The target is beta-lactamase.

Target sequence: MRIFLALFLFFNSLFALSELEEGLKLCEANKFDKAYEIFKNLCEKDISKACFSLAFMHESAKGVSKDLNQAYKFYDKACKLGLPNACSNMALLLQNQGYKNEALLAFNKACTLGESLSCNNIALFYEKEKDGQMASSFYKRSCDLKNARACYQLGSLYDKGELVKASIKSALAFYSKSCTLGFGEACYLLGRYNQLEKQDLTKAKRYFGMACDQKHQEACAAYKELNSKDIELY

Starting binder sequence: MDIREKIDELKNGDLSDEEKIELFKELLEELEESDDPDLDDLIEDGYFAFLIWFLRGGINDEVIYSRFSNLIQRR

This is the structural model for those sequences.
Amino acid sequence: MRIFLALFLFFNSLFALSELEEGLKLCEANKFDKAYEIFKNLCEKDISKACFSLAFMHESAKGVSKDLNQAYKFYDKACKLGLPNACSNMALLLQNQGYKNEALLAFNKACTLGESLSCNNIALFYEKEKDGQMASSFYKRSCDLKNARACYQLGSLYDKGELVKASIKSALAFYSKSCTLGFGEACYLLGRYNQLEKQDLTKAKRYFGMACDQKHQEACAAYKELNSKDIELY
Amino acid sequence: MDIREKIDELKNGDLSDEEKIELFKELLEELEESDDPDLDDLIEDGYFAFLIWFLRGGINDEVIYSRFSNLIQRR
Repeated sequence: MRIFLALFLFFNSLFALSELEEGLKLCEANKFDKAYEIFKNLCEKDISKACFSLAFMHESAKGVSKDLNQAYKFYDKACKLGLPNACSNMALLLQNQGYKNEALLAFNKACTLGESLSCNNIALFYEKEKDGQMASSFYKRSCDLKNARACYQLGSLYDKGELVKASIKSALAFYSKSCTLGFGEACYLLGRYNQLEKQDLTKAKRYFGMACDQKHQEACAAYKELNSKDIELY
Repeated sequence: MDIREKIDELKNGDLSDEEKIELFKELLEELEESDDPDLDDLIEDGYFAFLIWFLRGGINDEVIYSRFSNLIQRR
């Protein structure tokens, strides 16, 4: 009986994946009415990505009239099935309708499921409310989930010291993590720190180069200026 | 490539995951530069192309997702 049940669950999983792919191909072909029927059947079978697809179709009027109540219903189902993007989309829908407390609950579920964007949105809310302890806690969770902007925001809190006790050591550590994750502004600030406070033009030029690779315009200018000075010395 | 051509390439192309990421970033730069309401349909089409890619098991790039979500929310 265990082998038969395992084979049954395996075949049902393959069938559901095949139908999901068919629905997505129909969406690409703009055959939204047919895709909707497939996703409806799959969502009734608790396929979270199908529920998410239905929610998006209702929100964006794809194959159906725009219906934010139905979008919320299907996002909520996909969220309860453990799809973090559904939780965050439900939270954004609630937030745009003015339901701040409900939006925070939905963002928190997405954050708990490992969606770093939702952790960052919670941190931004608490920063706006001047709650430095909660803001820094959720920025830290988001930063640990590799959100480069959250690492920068946490570094900025320690740099300014308005909502948390100032710490240049902590600020630089989080700016460095943010820069390594590809956030150009953090790289630029590290370049400025090395240029002005450490007077280490080699490190400053390297950080400005990293920021310039991320299309940071002031960093590109600073990089070129340091290059010109190197040439002039010879 | 114009915006529509970029969306078509993202939908139909033989692009690697890295190529898709770069093309989505290029698309987003163009969409973010203007508040022209004539872009609303293109923003939705671009976001939809990204979601389909994600739903197929493509890369869930949170930066691209966030940038599209912000564009949609401004509408």

Every structure and outcome here is a computed view of the interface, not a laboratory measurement.

## Mutant 1

Do Leu55Pro and Tyr65Phe improve predicted binding? Binder Leu55, in helix 3, rests against target Leu24, Lys49 and Phe52, and its backbone hydrogen-bonds to Lys49. Binder Tyr65, in helix 4, touches target Asn85 and Leu117 and hydrogen-bonds to Ser88, Asn89 and the Asn85 backbone.

No, predicted binding is far worse, so the starting design remains the parent, the best design so far. The mutant cannot be placed reliably on the target. Proline may distort the helix, and phenylalanine lacks tyrosine's hydrogen-bonding hydroxyl, so either could be responsible.

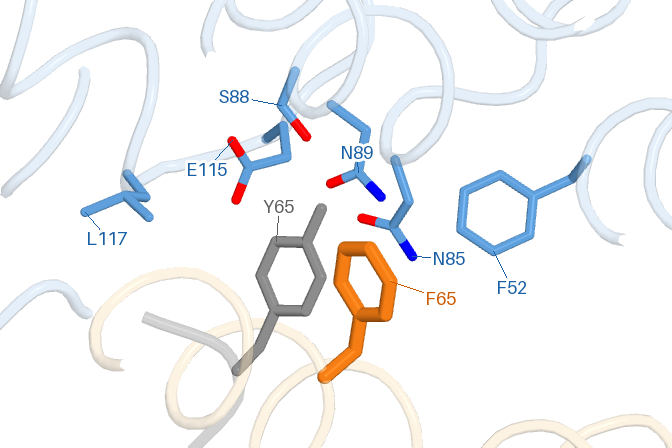
Tyr65Phe, with the old side chain in gray, the new one in orange, and target residues including Asn85, Ser88 and Asn89 in blue. The close-ups each come from a single predicted structure, whose polar contacts are dashed; some don't hold up in repeat predictions, and the text doesn't count them.

## Mutant 2

Does Ser66Gln strengthen, weaken or preserve predicted binding? Binder Ser66, in helix 4, lies against target Leu117.

It preserves binding, by this estimate, and the parent stays. Glutamine touches the same leucine and finds no new partner, which suggests that its extra length is tolerated but unused.

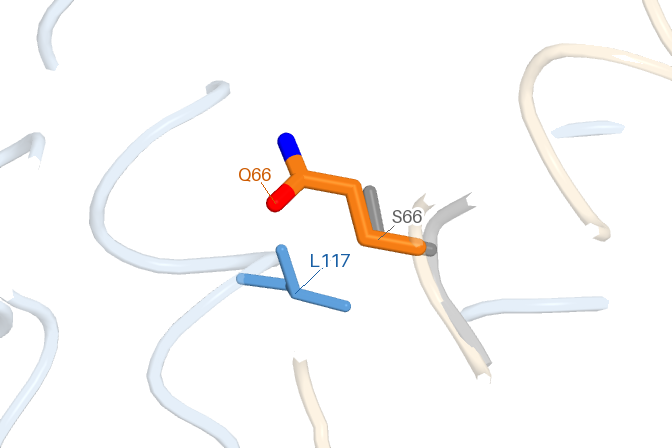
Ser66Gln beside target Leu117.

## Mutant 3

What is the call on Ile72Phe: keep, cut or indifferent? Binder Ile72, in helix 4, has no consistent contact with the target.

Keep; predicted binding improves, and this mutant becomes the parent. The new ring meets target Phe56 and Glu59. The larger aromatic side chain probably spans a gap that isoleucine cannot.

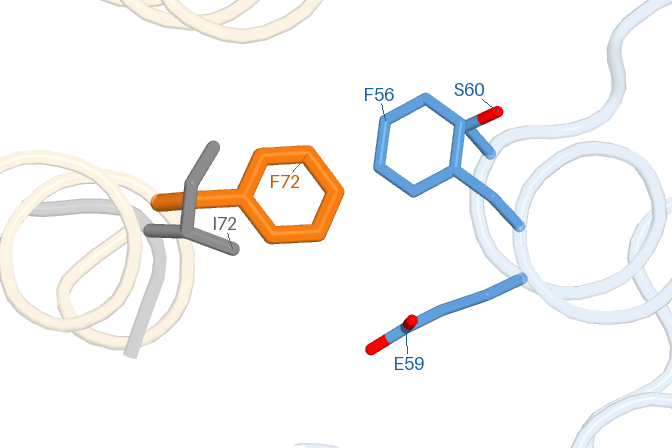
Ile72Phe with target Phe56, Glu59 and Ser60.

## Mutant 4

Do Leu51Tyr and Tyr65Gln strengthen the binder's modelled hold? Binder Leu51, in helix 3, sits against target Phe52 and Phe56. In this parent, Tyr65 touches target Asn85 and Asn89, hydrogen-bonding to the latter.

No, modelled binding gets weaker. Binder Tyr51 keeps target Phe52 and hydrogen-bonds to Ser53 but loses Phe56. Binder Gln65 hydrogen-bonds to both asparagines, while Glu62 now lies near the like charge of target Glu115. The added polar contacts may not repay the lost nonpolar packing, though neither mutation is tested alone.

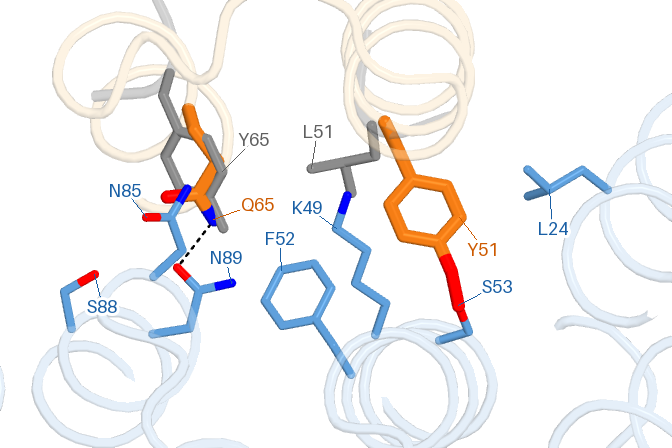
Leu51Tyr and Tyr65Gln with target Phe52, Ser53, Asn85 and Asn89.

## Mutant 5

Is the mutant with Phe54His and Arg56Leu predicted to be the better binder? In helix 3, binder Phe54 touches target Asn85. Binder Arg56 lies along target Glu21 and Leu24 and forms salt bridges with Glu21 and Glu28.

No, it is predicted to be far worse, with no dependable bound arrangement. Leucine cannot pair with the glutamates, a plausible cause, although the more polar histidine may contribute.

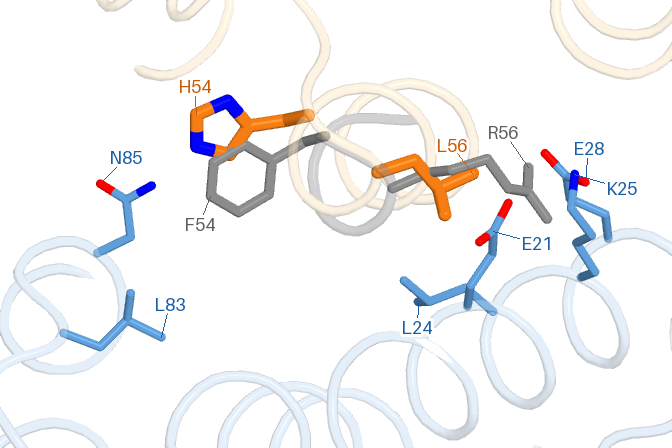
Phe54His and Arg56Leu with target Glu21, Leu24, Glu28 and Asn85.

## Mutant 6

Do Ile52Val and Leu55Tyr make predicted binding better? Binder Ile52, in helix 3, touches target Glu28, and binder Leu55 sits among target Leu24, Lys49 and Phe52.

No, predicted binding falls sharply, and the binder's position becomes uncertain. Tyrosine may be too bulky for the leucine's site, while valine offers less reach than isoleucine. Their effects cannot be separated.

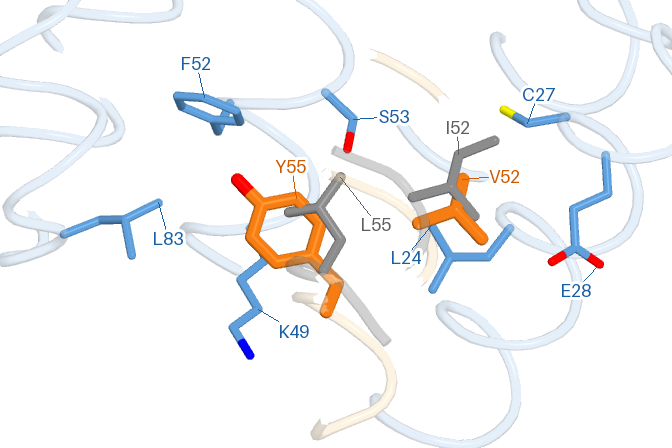
Ile52Val and Leu55Tyr with target Leu24, Glu28, Lys49 and Phe52.

## Mutant 7

Do Glu44Ile and Glu62Asp strengthen, weaken or preserve predicted binding? Binder Glu44, in helix 3, forms a salt bridge with target Lys62. Binder Glu62, in helix 4, hydrogen-bonds to target Ser116 and touches Leu117.

They strengthen it greatly, by this estimate, and both join the parent. Ile44 lies against target Lys62, and Asp62 keeps target Ser116 and Leu117 despite sitting near the negative Glu115. Elsewhere, binder Lys11 gains target Glu28 and binder Phe48 gains target Met57, while binder Asn60 loses a hydrogen bond to target Asn85. The binder may be seated more snugly overall, but neither mutation can take sole credit.

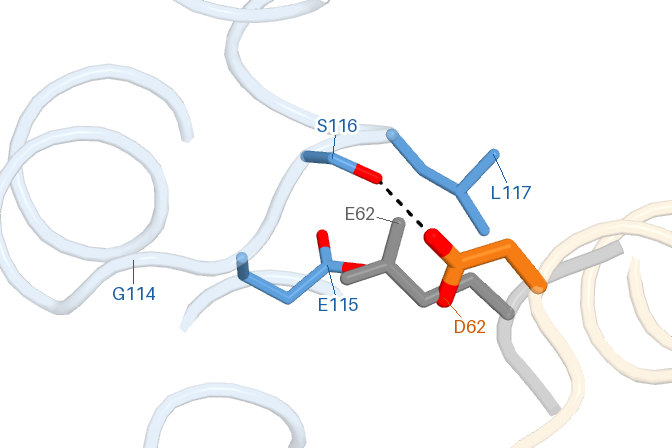
Glu62Asp with target Glu115, Ser116 and Leu117.

## Mutant 8

Keep, cut or indifferent for Leu51Val with Gln73Met? Binder Leu51 contacts target Phe52 and Phe56, and binder Gln73, in helix 4, touches and hydrogen-bonds to target Asn96.

Cut; predicted binding worsens greatly. Valine reaches only target Phe52, and binder Phe72 also loses target Phe56. Methionine touches target Leu92 and Asn96 without the hydrogen bond. Uncovering Phe56 is a likely cost, perhaps compounded by that missing bond.

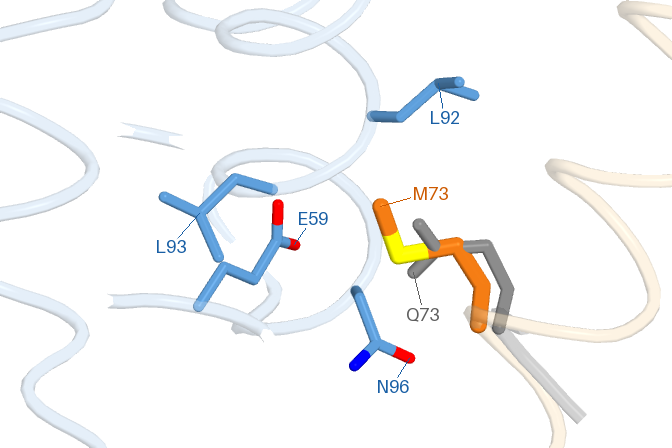
Gln73Met with target Leu92, Leu93 and Asn96.

## Mutant 9

Does Tyr65Leu tighten the modelled grip on the target? Binder Tyr65 rests on target Asn85 and Leu117 and hydrogen-bonds to Asn89.

No, modelled binding gets much weaker. Leucine retains only Asn85, and binder Phe72 loses target Phe56. This single mutation suggests that the site needs tyrosine's combination of a long, flat ring and a polar tip, which fits the earlier phenylalanine and glutamine mutants too.

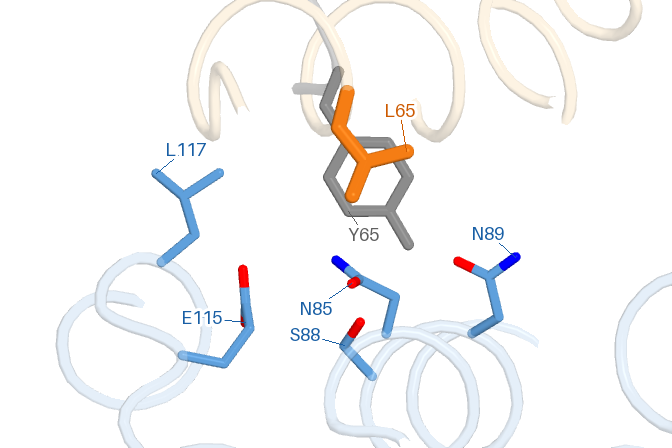
Tyr65Leu with target Asn85, Asn89 and Leu117.

## Mutant 10

Are Phe54Gln and Arg56Glu predicted to give a better binder? Binder Phe54 touches target Asn85, while binder Arg56 pairs with target Glu21 and Glu28 and lies against Leu24.

No, the prediction is far worse. Gln54 makes no lasting contact, and Glu56 loses the salt bridges and faces target Glu28 with the same charge. Repulsion at this acidic patch is the likelier cause, though this pair alone cannot establish it.

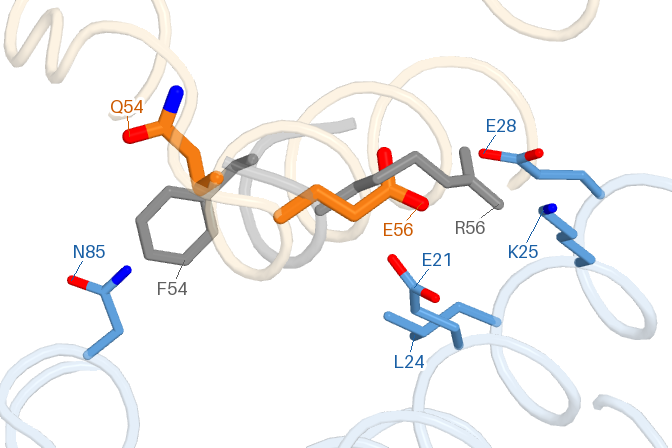
Phe54Gln and Arg56Glu with target Glu21, Leu24, Glu28 and Asn85.

## Mutant 11

Does Leu55Pro on its own improve predicted binding? Binder Leu55 still contacts target Leu24, Lys49 and Phe52, with a backbone hydrogen bond to Lys49.

No, predicted binding is much poorer, and no trustworthy placement emerges. Proline is therefore enough to upset the modelled interface with Tyr65 intact. It probably both strains helix 3 and vacates the space leucine fills.

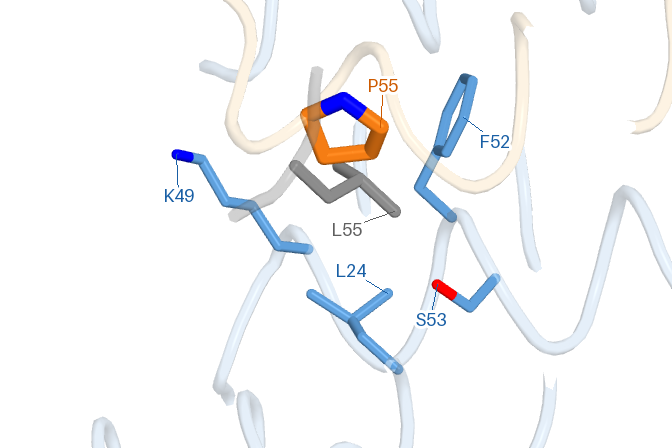
Leu55Pro with target Leu24, Lys49 and Phe52.

## Mutant 12

Is Ser69Ile expected to strengthen, weaken or preserve binding? Binder Ser69, in helix 4, only grazes target Leu92.

It preserves binding, by this estimate, and is not carried forward. Isoleucine settles against Leu92, binder Phe54 gains target Phe52, and binder Asn60 hydrogen-bonds to target Asn85. The contacts do not explain why these additions bring no benefit.

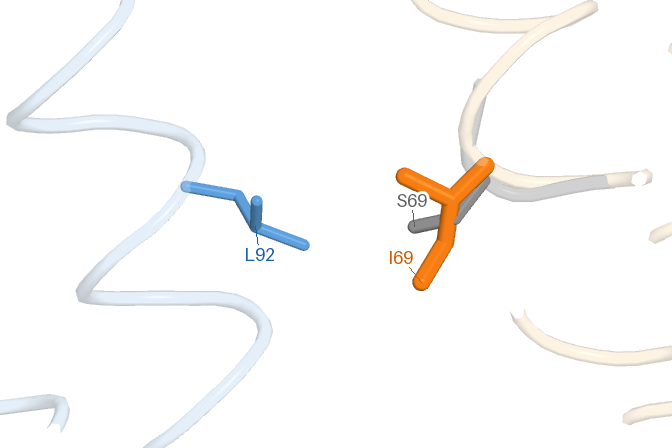
Ser69Ile beside target Leu92.

## Mutant 13

What is the verdict on Lys11Tyr with Tyr47Ile: keep, cut or indifferent? Binder Lys11, in helix 1, touches target Glu28 and hydrogen-bonds to its backbone. Binder Tyr47, in helix 3, leans on target Phe56.

Cut; computed binding drops steeply, leaving the bound arrangement in doubt. Losing either the positive charge near Glu28 or the aromatic ring against Phe56 could account for this.

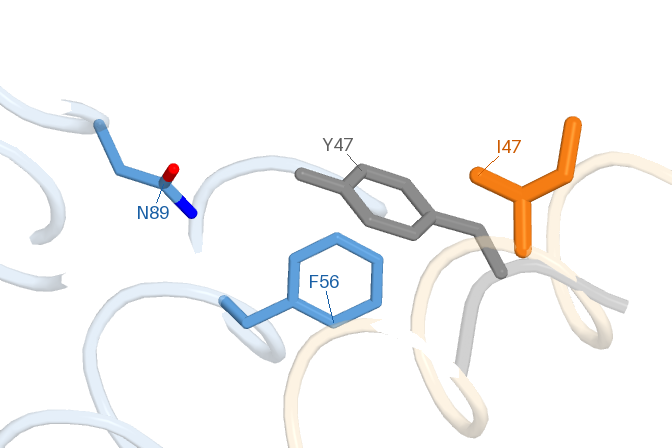
Tyr47Ile, laid onto the parent's pose, with target Phe56 and Asn89.

## Mutant 14

Does Asp45Lys strengthen the predicted hold on the target? Binder Asp45, in helix 3, forms a salt bridge with target Lys62.

No, predicted binding gets far weaker, and the binder has no reliable position. The mutation puts one lysine opposite another, so attraction probably turns into repulsion.

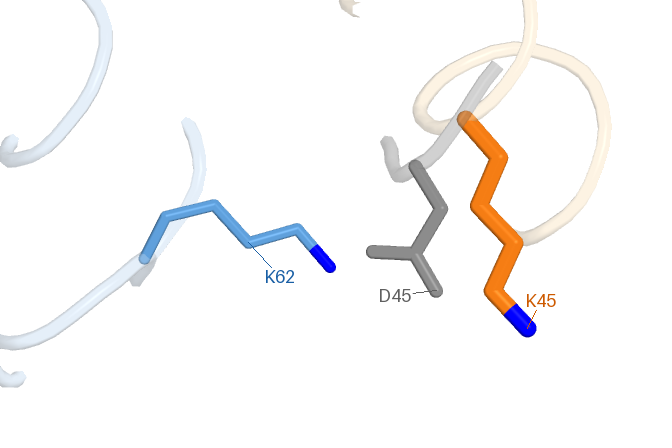
Asp45Lys beside target Lys62.

## Mutant 15

Is the mutant with Phe54Gln and Val63Asp predicted to bind better? Binder Phe54 touches target Asn85, and binder Val63, in helix 4, has no regular target partner.

Yes, it is predicted to be better and becomes the parent. Asp63 forms a salt bridge with target Arg149, while Gln54 merely brushes Asn85. Binder Tyr47 and Asp62 gain hydrogen bonds to target Asn89 and Asn147, respectively, although some packing against target Lys62 and Glu21 is lost.

The new charge pair plausibly drives the gain, but it is not tested alone. Since Gln54 is tolerated here, Arg56Glu looks more responsible for the result in mutant 10.

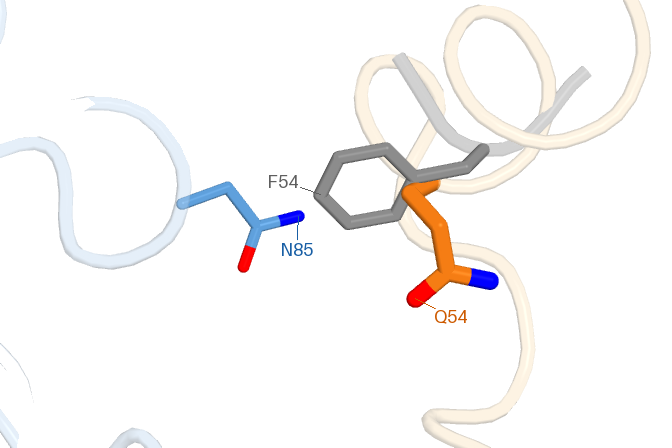
Phe54Gln beside target Asn85.

## Mutant 16

Do Tyr47Arg and Phe48Leu raise predicted affinity? Binder Tyr47 touches target Phe56 and hydrogen-bonds to Asn89. Its neighbour Phe48 nestles among target Cys27, Phe32, Phe56 and Met57.

No, predicted affinity is far lower. Arg47 keeps target Phe56 and pairs with Glu59 but loses Asn89, while Leu48 reaches only target Phe32 and Phe56. Binder Tyr65 and Phe72 also lose packing. The new salt bridge apparently cannot compensate for removing both rings.

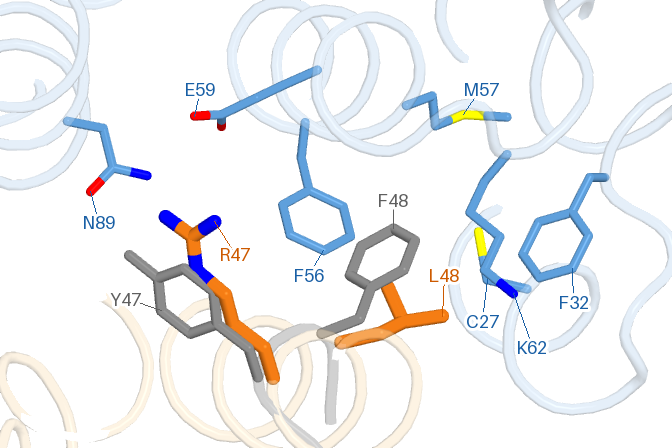
Tyr47Arg and Phe48Leu with target Cys27, Phe32, Phe56, Met57 and Glu59.

## Mutant 17

Are Lys11Arg and Arg56Ser expected to strengthen, weaken or preserve binding? Binder Lys11 touches target Glu28 and hydrogen-bonds to its backbone. Binder Arg56 bridges to target Glu21 and Glu28 and contacts Leu24.

They weaken it greatly, by this estimate. Arg11 keeps target Glu28 and adds hydrogen bonds to Asn30 and the Cys27 backbone, but Ser56 hardly reaches target Leu24, and binder Asp62 loses target Asn147. The missing salt bridges are the likely cause, since the leucine and glutamate mutants at position 56 also fare badly.

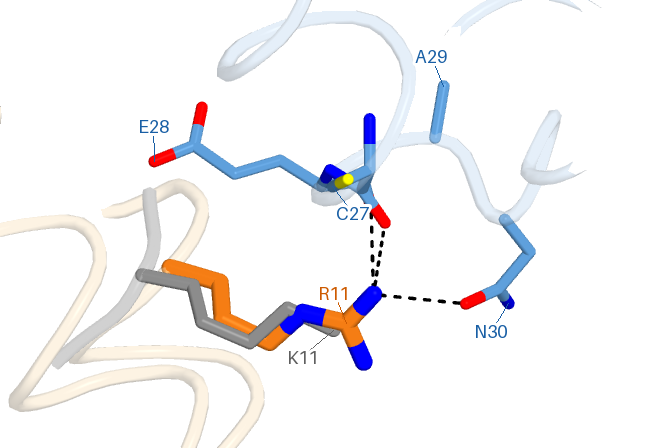
Lys11Arg with target Cys27, Glu28 and Asn30.

## Mutant 18

Keep, cut or indifferent for Ser66Glu with Phe72Ile? Binder Ser66 now only skims target Leu117, while binder Phe72 covers target Phe56, Glu59 and Ser60.

Cut; predicted binding worsens. Glu66 touches target Leu117 and forms a salt bridge with Arg149, but Ile72 makes no stable contact, and packing shifts around binder Ile44, Phe48 and Tyr65. Given mutant 3, losing the ring probably outweighs anything the salt bridge adds.

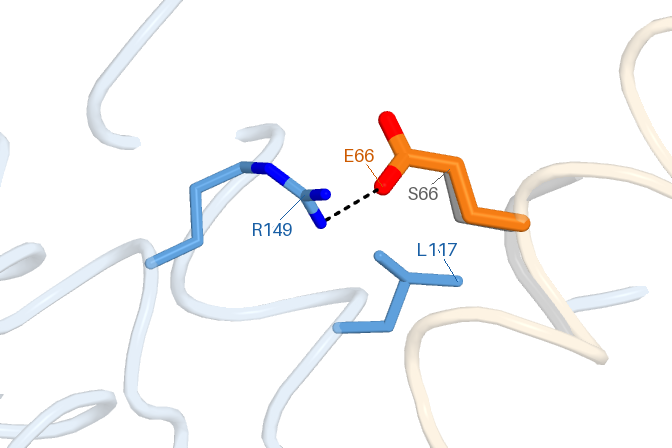
Ser66Glu with target Leu117 and Arg149.

## The design and its target

The best predicted design is mutant 15, which ranks far above the start and carries Glu44Ile, Phe54Gln, Glu62Asp, Val63Asp and Ile72Phe. Its interface is modelled with confidence.

Final binder sequence: MDIREKIDELKNGDLSDEEKIELFKELLEELEESDDPDLDDLIIDGYFAFLIWQLRGGINDDDIYSRFSNLFQRR

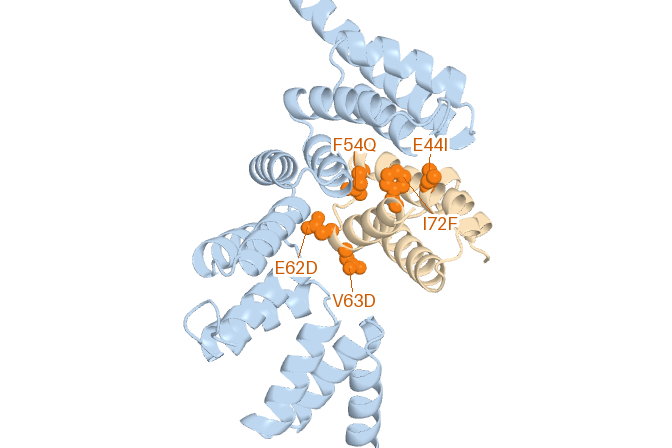
The whole final complex, with the target in pale blue, the binder in pale orange and side chains that differ from the start as orange spheres.

The predictions favor a nonpolar core around target Phe52 and Phe56, built from aromatic rings at binder positions 47, 48 and 72 and leucines at 51 and 55. Beside it, they favor tyrosine at 65 to reach the target's polar Asn85, Ser88 and Asn89. Single mutations support the choices at 55, 65 and 72; the others rest on paired changes.

Around that core, they favor complementary charges: binder Asp45 facing target Lys62, Arg56 facing target Glu21 and Glu28, and probably Asp63 facing target Arg149. Binder Ile44 and Asp62 are favored as a pair, while glutamine at 54 or 66 and isoleucine at 69 appear tolerated.

The predictions disfavor proline at 55, charge reversal at 45 and replacing Tyr65. They also appear to disfavor removing Arg56, resizing the core leucines, or giving up core aromatic packing for an extra salt bridge.